The target is a Zn-ribbon domain-containing OB-fold protein from Nitrospirota.

Target sequence: MARKKKEPRPDVVPFEIPDRIEMNYRYSYGGISPFFRAIKEEANLLGSRCARCKKTYLPPRINCSQCYRPTKWVPLGNEGTVITCTTVYYATSRFFSKTPFVCAYIRVDGADTLLLQNIILDDVTQARPGIRVRALFRPERKGEMADFYFVPV

Starting minibinder sequence: NIKVSIEIKVIPEGENVLLIVRVEDPKQVIYLKTRGPLKDAAQLALDVLKGLIPQKKVIEEIRKILNWLVKNYKGENVTIKAVVEVDEDDH

This is the structural model for those sequences.
């Protein structure tokens, strides 16, 4: 019998963030089909750049948030730095991701904005601001955020 | 009606904070440890909790607490507790 402070129940089924959450973001990303197509077909992260404001967005925006001019698509690398991270120890029965799991705001190299995504670690205590990470893509992709995740470099 | 308890702790960690959020009702416990500058940590915690908690009333109470913390935090250990009562059918 464990004698330490009781953690939330470990028998909650491991889960992934479900497509319902990601589908809501898809509607928010209307007009950025090239981003999702690059994930699906190229296993690449496609950002967008406002040349006037010299600001590169990932996730991409069709128009610059500062000057509102159209942006141009730009391929980015797959490495980045964790800016903020959270470790989630429990989940509802609605979700089937493994716990604990890590989500983070990641600044991908070349981007000036942050990307929210899961980090997969053998030891979740290694997740902290400042760590370097790289994207890994599933072999069979649907053009969704669930097609990739980050791991420590 | 069910009662959802919320506990939010802020612990300073140099330039960052450790933001701990515990949300509990009779069916589930959600427990997050978020690290980063307070404003960023609060936003990340809220974004993740929006995906885990269907009751908008609970999310709005958490948002109020986090917004207050971002505005008023002075670098000390803080614990804030709240209880939200929701219908079993509330979404």
């Amino acid at each position: 019998m464990a004698r330490k402070k009781k953690e939330p129940r470990p028998d909650v089924v491991p889960f992934e963030i479900p497509d319902r959450i990601e589908m809501n973001y898809r509607y928010s990303y209307g007009g950025i089909s090239p981003f999702f197509r690059a994930i699906k077909e190229e296993a690449n992260l496609l950002g967008s750049r406002c040349a006037r404001c010299k600001k590169t967005y990932l996730p991409p925006r069709i128009n610059c948030s500062q000057c509102y001019r159209p942006t141009k698509w730009v391929p980015l690398g797959n490495e980045g730095t964790v800016i903020t991270c959270t470790t989630v120890y429990y989940a509802t029965s609605r979700f089937f991701s493994k716990t604990p799991f890590v989500c983070a705001y990641i600044r991908v190299d070349g981007a000036d904005t942050l990307l929210l995504q899961n980090i997969i670690l053998d030891d979740v205590t290694q997740a902290r601001p400042g760590i370097r990470v790289r994207a890994l893509f599933r072999p069979e992709r649907k053009g969704e955020m669930a097609d990739f995740y980050f791991v420590p470099v | 009606n069910i009662k959802v308890s919320i506990e939010i702790k802020v612990i300073p960690e140099g330039e960052n904070v450790l933001l701990i959020v515990r949300v509990e009702d009779p069916k589930q416990v959600i427990y997050l440890k978020t690290r980063g500058p307070l404003k960023d940590a609060a936003q990340l915690a809220l974004d993740v909790l929006k995906g885990l908690i269907p009751q908008k009333k609970v999310i709005e109470e958490i948002r109020k607490i986090l917004n207050w913390l971002v505005k008023n935090y002075k670098g000390e250990n803080v614990t804030i507790k709240a209880v939200v009562e929701v219908d079993e059918d509330d979404h």

All structures and binding effects are computational predictions, not experimental measurements.

The predicted effect of binder substitutions Tyr31→Glu and Thr34→Ile is strongly detrimental. Both lie in strand 3, which pairs with a target strand. Glu31 keeps the backbone hydrogen bond to target Tyr89 but no longer packs against it. Ile34 still touches target Thr86 but, lacking a hydroxyl, loses the hydrogen bond. Either loss could contribute, and the starting sequence remains the current lead.

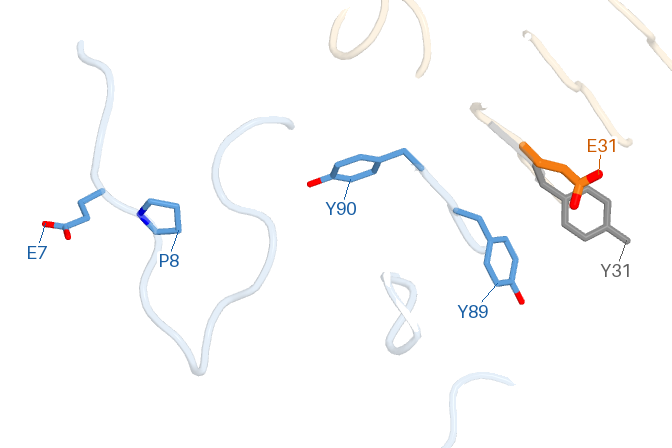
Tyr31→Glu near target Tyr89 and Tyr90, with the old side chain gray, the new one orange and target residues blue. In every panel, a dashed line is a polar contact in that particular model; only those that persist from model to model count as bonds in the text.

With Leu32→Thr and Leu52→Tyr, predicted affinity roughly matches the current lead. Thr32 preserves the contact with target Val88. In helix 1, Leu52 only grazes Val88, whereas the larger tyrosine reaches target Tyr90 and Phe101. This aromatic packing brings no net gain, and binder Lys33 loses a hydrogen bond to target Thr86. Neither substitution is kept.

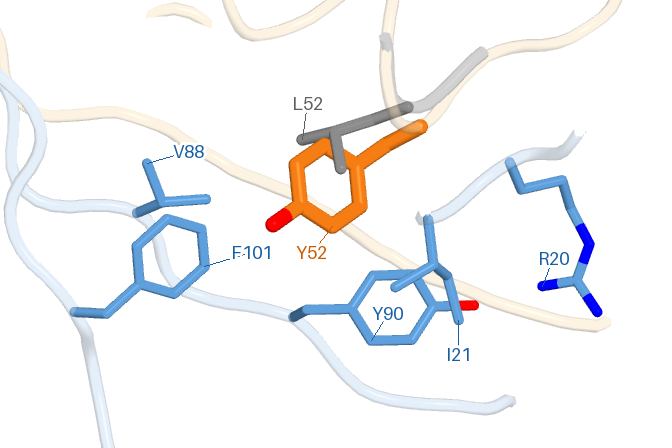
Leu52→Tyr near target Val88, Tyr90 and Phe101, with the old binder overlaid on the new pose.

The modelled interaction of the Tyr31→Glu, Leu44→Ile design loses strength against the current lead. Glu31 again gives up packing on target Tyr89. In helix 1, the β-branched Ile44 trades target Thr84 and Cys85 for Cys103 and Leu116. Binder Arg35 also comes near the like-charged target Arg128.

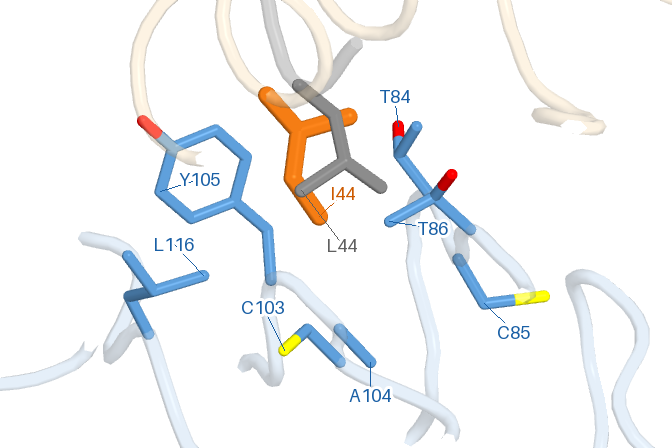
Leu44→Ile among target Thr84, Cys85, Thr86, Cys103 and Leu116.

On the computed evidence, Leu32→Val with Arg35→Asp is a loss for binding. Val32 still meets target Val88, and Asp35, in strand 3, retains arginine's backbone bond to target Cys85 and packing on Pro129. The contacts do not explain the decline.

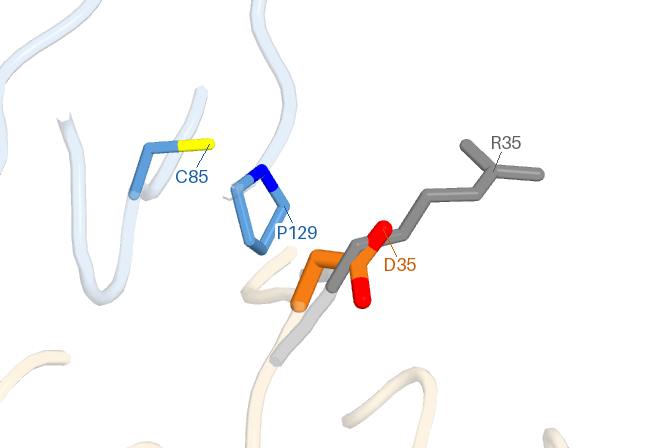
Arg35→Asp beside target Cys85 and Pro129.

The expected effect of Arg35→Tyr and Pro54→Lys on affinity is beneficial. Tyr35 keeps the contacts with target Cys85 and Pro129, adds a backbone hydrogen bond to Thr84, and both packs against and hydrogen-bonds to Arg128. A neutral aromatic ring plausibly suits this cationic neighbor better than another arginine. Loop position 54 makes no persistent contact before or after, so tyrosine is the likelier cause, though it is not tested alone. Both substitutions enter the current lead.

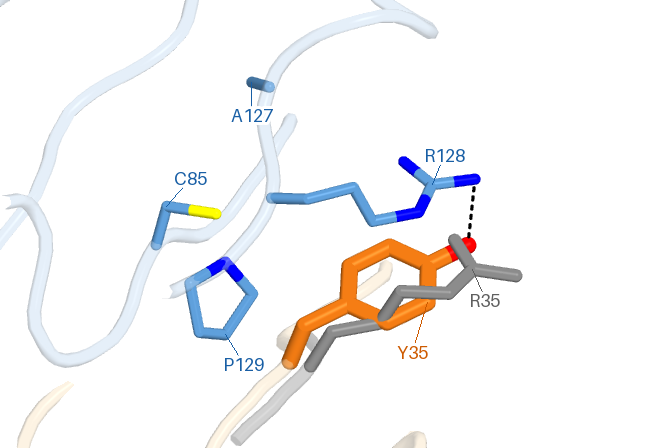
Arg35→Tyr beside target Cys85, Arg128 and Pro129.

For Leu32→Val with Tyr35→Glu, predicted affinity decreases sharply relative to the current lead. Val32 maintains contact with target Val88, but Glu35 loses the bond to target Thr84 and both interactions with Arg128, and the binder shifts. Opposite charge alone appears insufficient to engage this arginine.

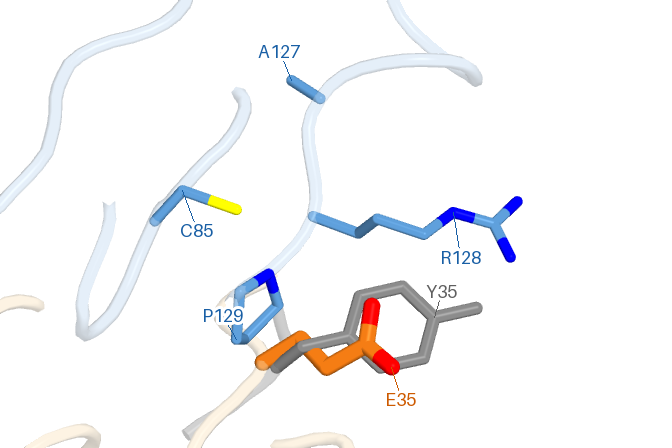
Tyr35→Glu beside target Cys85, Arg128 and Pro129.

The Val29→Ala, Leu44→Phe design forms a weaker modelled interaction than the current lead. Val29 only brushes target Tyr90 and Ala91, while Ala29 forms a backbone bond with Ala91. Phe44 extends leucine's contacts to target Cys103, Ala104 and Leu116, but binder Tyr35 and Asp40 both lose contact with target Thr84. The bulky ring may fill its site at its neighbors' expense.

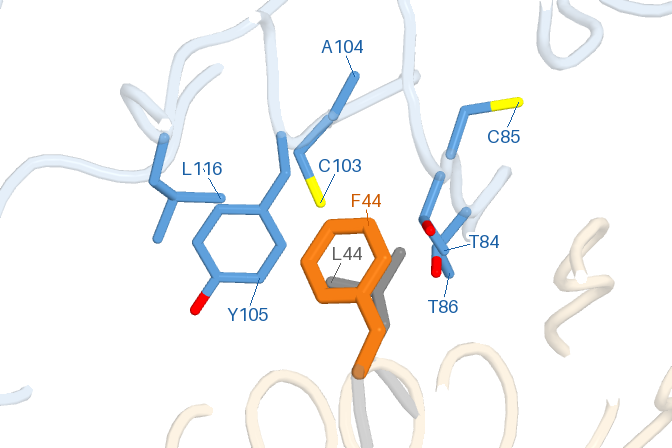
Leu44→Phe among target Thr84, Cys103, Ala104 and Leu116, with the old binder overlaid on the new pose.

Tyr31→Glu with Tyr35→Asp amounts to a predicted loss for binding. Backbone pairing survives at both positions, but Glu31 sheds the packing on target Tyr89, and Asp35 the interactions with target Thr84 and Arg128. Every design so far with an acid at either position fares worse, although each carries a second substitution.

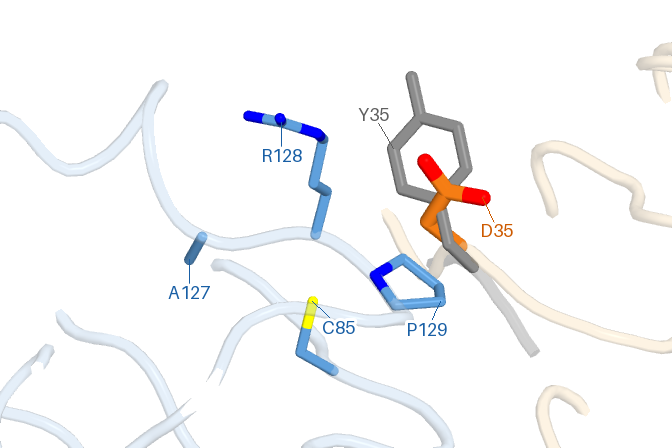
Tyr35→Asp beside target Cys85, Arg128 and Pro129.

The computed effect of Gln28→Ser and Gly36→Thr, at opposite ends of strand 3, is detrimental. The shorter Ser28 scarcely reaches target Thr92, on which glutamine packs. Thr36 packs on target Thr84, which glycine only skims, but the binder moves and Tyr35 loses its bonds to target Thr84 and Cys85 and its packing on Arg128. Glycine's small size or flexibility may help seat that tyrosine.

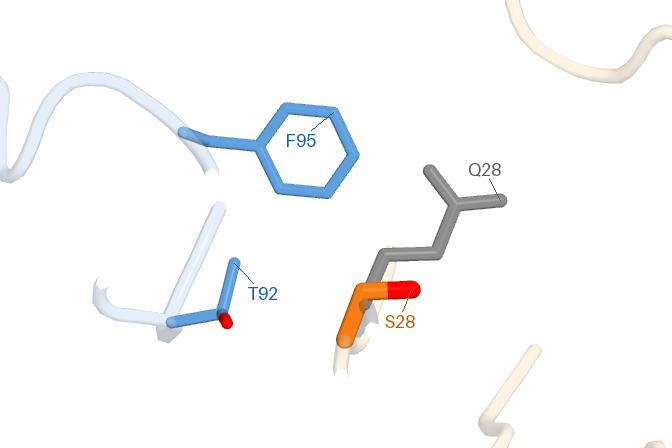
Gln28→Ser near target Thr92 and Phe95, with the old binder overlaid on the new pose.

The Tyr31→Phe, Leu52→Val design has a predicted affinity close to that of the current lead. Phe31 retains both the backbone bond and the packing with target Tyr89, suggesting that the hydroxyl is dispensable. As the binder repositions, residue 52 exchanges target Ile21 for Phe15, one hydrophobic partner for another. The current lead is unchanged.

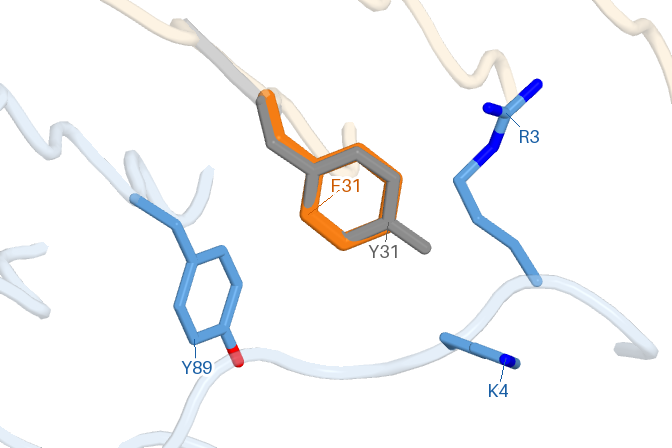
Tyr31→Phe beside target Tyr89, with the old binder overlaid on the new pose.

With Gln28→Thr and Lys54→Met, the modelled interaction keeps about the same strength. Thr28 makes only marginal contact with target Thr92, and Met54, like lysine, has no stable partner. The pose moves, but neither substitution is adopted. This tolerance of a shorter residue 28 points toward Gly36→Thr as the cause of the earlier decline, without proving it.

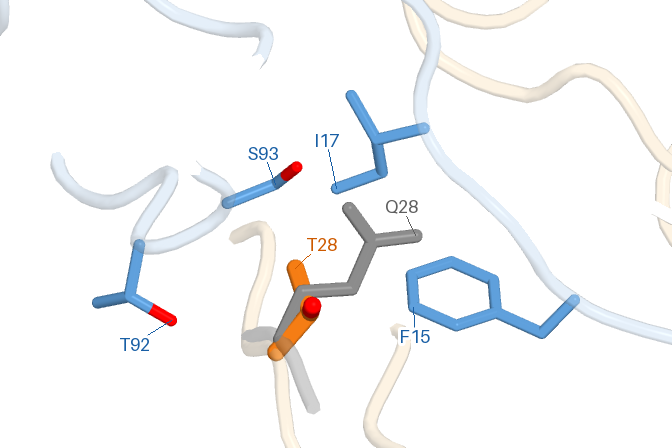
Gln28→Thr near target Thr92 and Ser93, with the old binder overlaid on the new pose.

By prediction, Lys33→Gly with Val48→Leu is a large loss for binding. Gly33 keeps the backbone pairing with target Thr87 but loses the bond to Thr86 and lysine's packing on Tyr89. Glycine also tends to destabilize strands. In helix 1, Leu48 turns valine's glancing contacts into packing on target Thr86 and Cys103 and reaches Phe15, which either fails to compensate or crowds the interface.

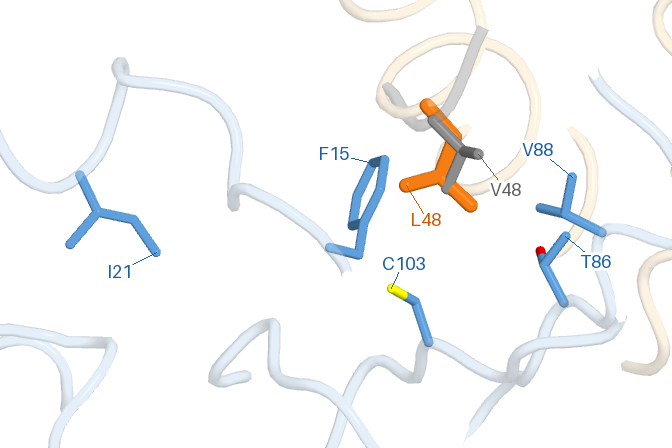
Val48→Leu among target Phe15, Thr86 and Cys103.

Essentially no effect on affinity is expected from Leu32→Gln with Leu44→His. Gln32 keeps target Val88 and adds Thr86. His44 packs more widely than leucine and hydrogen-bonds to target Thr84 and Thr86, so this partly polar site appears to accept a ring that can pair with its hydroxyls. Binder Lys33, Tyr35 and Asp40 lose contacts with those same threonines, possibly cancelling the gain. Neither substitution is retained.

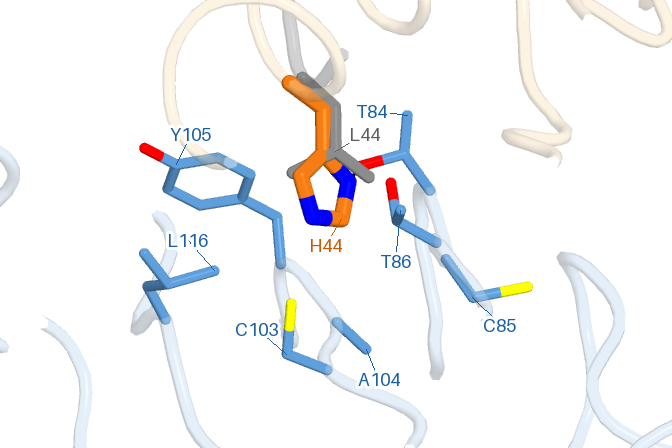
Leu44→His among target Thr84, Thr86, Tyr105 and Leu116.

For Lys33→Asn with Thr34→Phe, computed affinity falls far below the current lead. Asn33 loses the backbone pairing with target Thr87 and the packing on Tyr89, while Phe34 touches target Thr86 without threonine's hydrogen bond. The binder shifts, and its Tyr31 detaches from target Tyr89. Disrupting the middle of the strand seems to loosen the pairing beyond it.

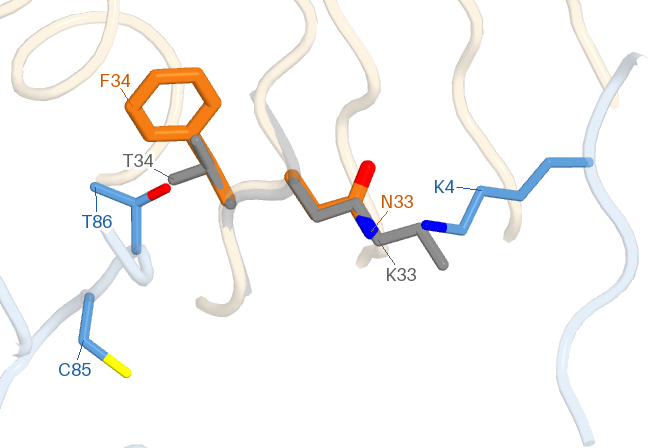
Lys33→Asn and Thr34→Phe near target Cys85 and Thr86, with the old binder overlaid on the new pose.

The predicted interaction of the Tyr31→Arg, Leu52→Lys design gains strength over the current lead. Lys52 keeps leucine's contact with target Ile21 and adds Phe101, presumably through its long aliphatic stem. Arg31 retains the backbone bond to target Tyr89 but loses the packing, just as glutamate does. Lost packing alone is therefore unlikely to explain the Glu31 results, and charge may matter. The two contributions cannot be separated, and both substitutions join the current lead.

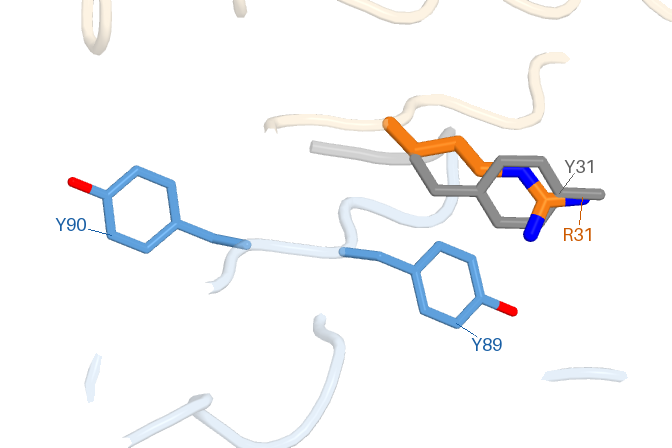
Tyr31→Arg beside target Tyr89 and Tyr90.

In the model, Leu32→Arg with Leu44→Glu is a severe loss for binding. The original leucines pack on target Val88 and on the patch formed by Thr84, Cys85, Thr86 and Tyr105. No reliable pose emerges for the variant, so its contacts are unknown. Since neutral polar residues are tolerated at both positions, the cost of burying charge is a plausible cause.

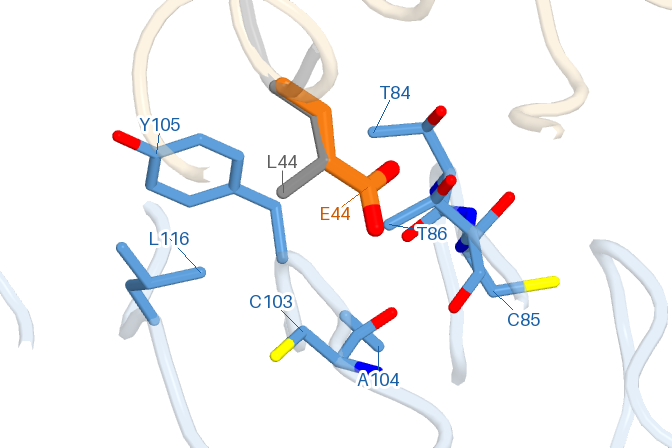
Leu44→Glu near target Thr84, Thr86 and Tyr105, with the variant overlaid on the current lead's pose.

The best design overall carries Tyr31→Arg, Arg35→Tyr, Leu52→Lys and Pro54→Lys. It is predicted to bind far better than the starting sequence, with a confidently modelled interface.

Final sequence: NIKVSIEIKVIPEGENVLLIVRVEDPKQVIRLKTYGPLKDAAQLALDVLKGKIKQKKVIEEIRKILNWLVKNYKGENVTIKAVVEVDEDDH

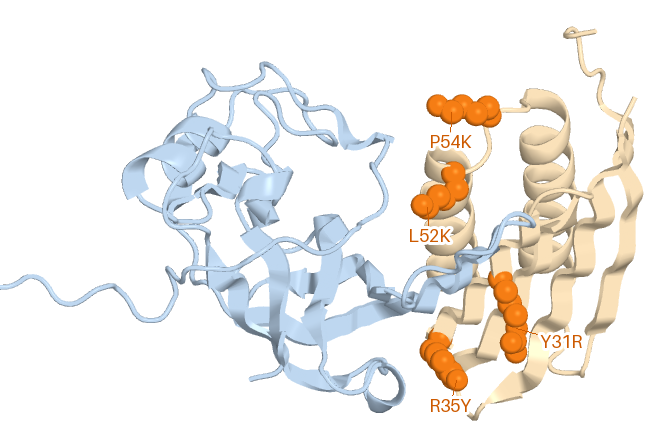
The final complex, with the target pale blue, the binder pale orange and side chains that differ from the start as orange spheres.

The predictions favor a binder that pairs its backbone along target Cys85, Thr87, Tyr89, Ala91 and Ser93, using positions 35, 33, 31, 29 and 27. On this strand, they favor Lys33 lying against target Tyr89, Thr34 hydrogen-bonding to target Thr86, and Tyr35 engaging target Arg128 and Pro129, followed by glycine at 36. Position 31 accommodates arginine or an aromatic residue, and position 32 an uncharged side chain against target Val88.

On the helix, the favored arrangement is leucine at 44, with histidine tolerated, Asp40 against target Thr84, Asp47 bonded to target Tyr105, and a long side chain such as lysine at 52 reaching target Ile21 and Phe101. The predictions disfavor acids at 31 and 35, charges at 32 and 44, replacement of Lys33 or Thr34, and added hydrophobic bulk at 44 or 48. Because every design changes two residues, these position-specific preferences remain inferences.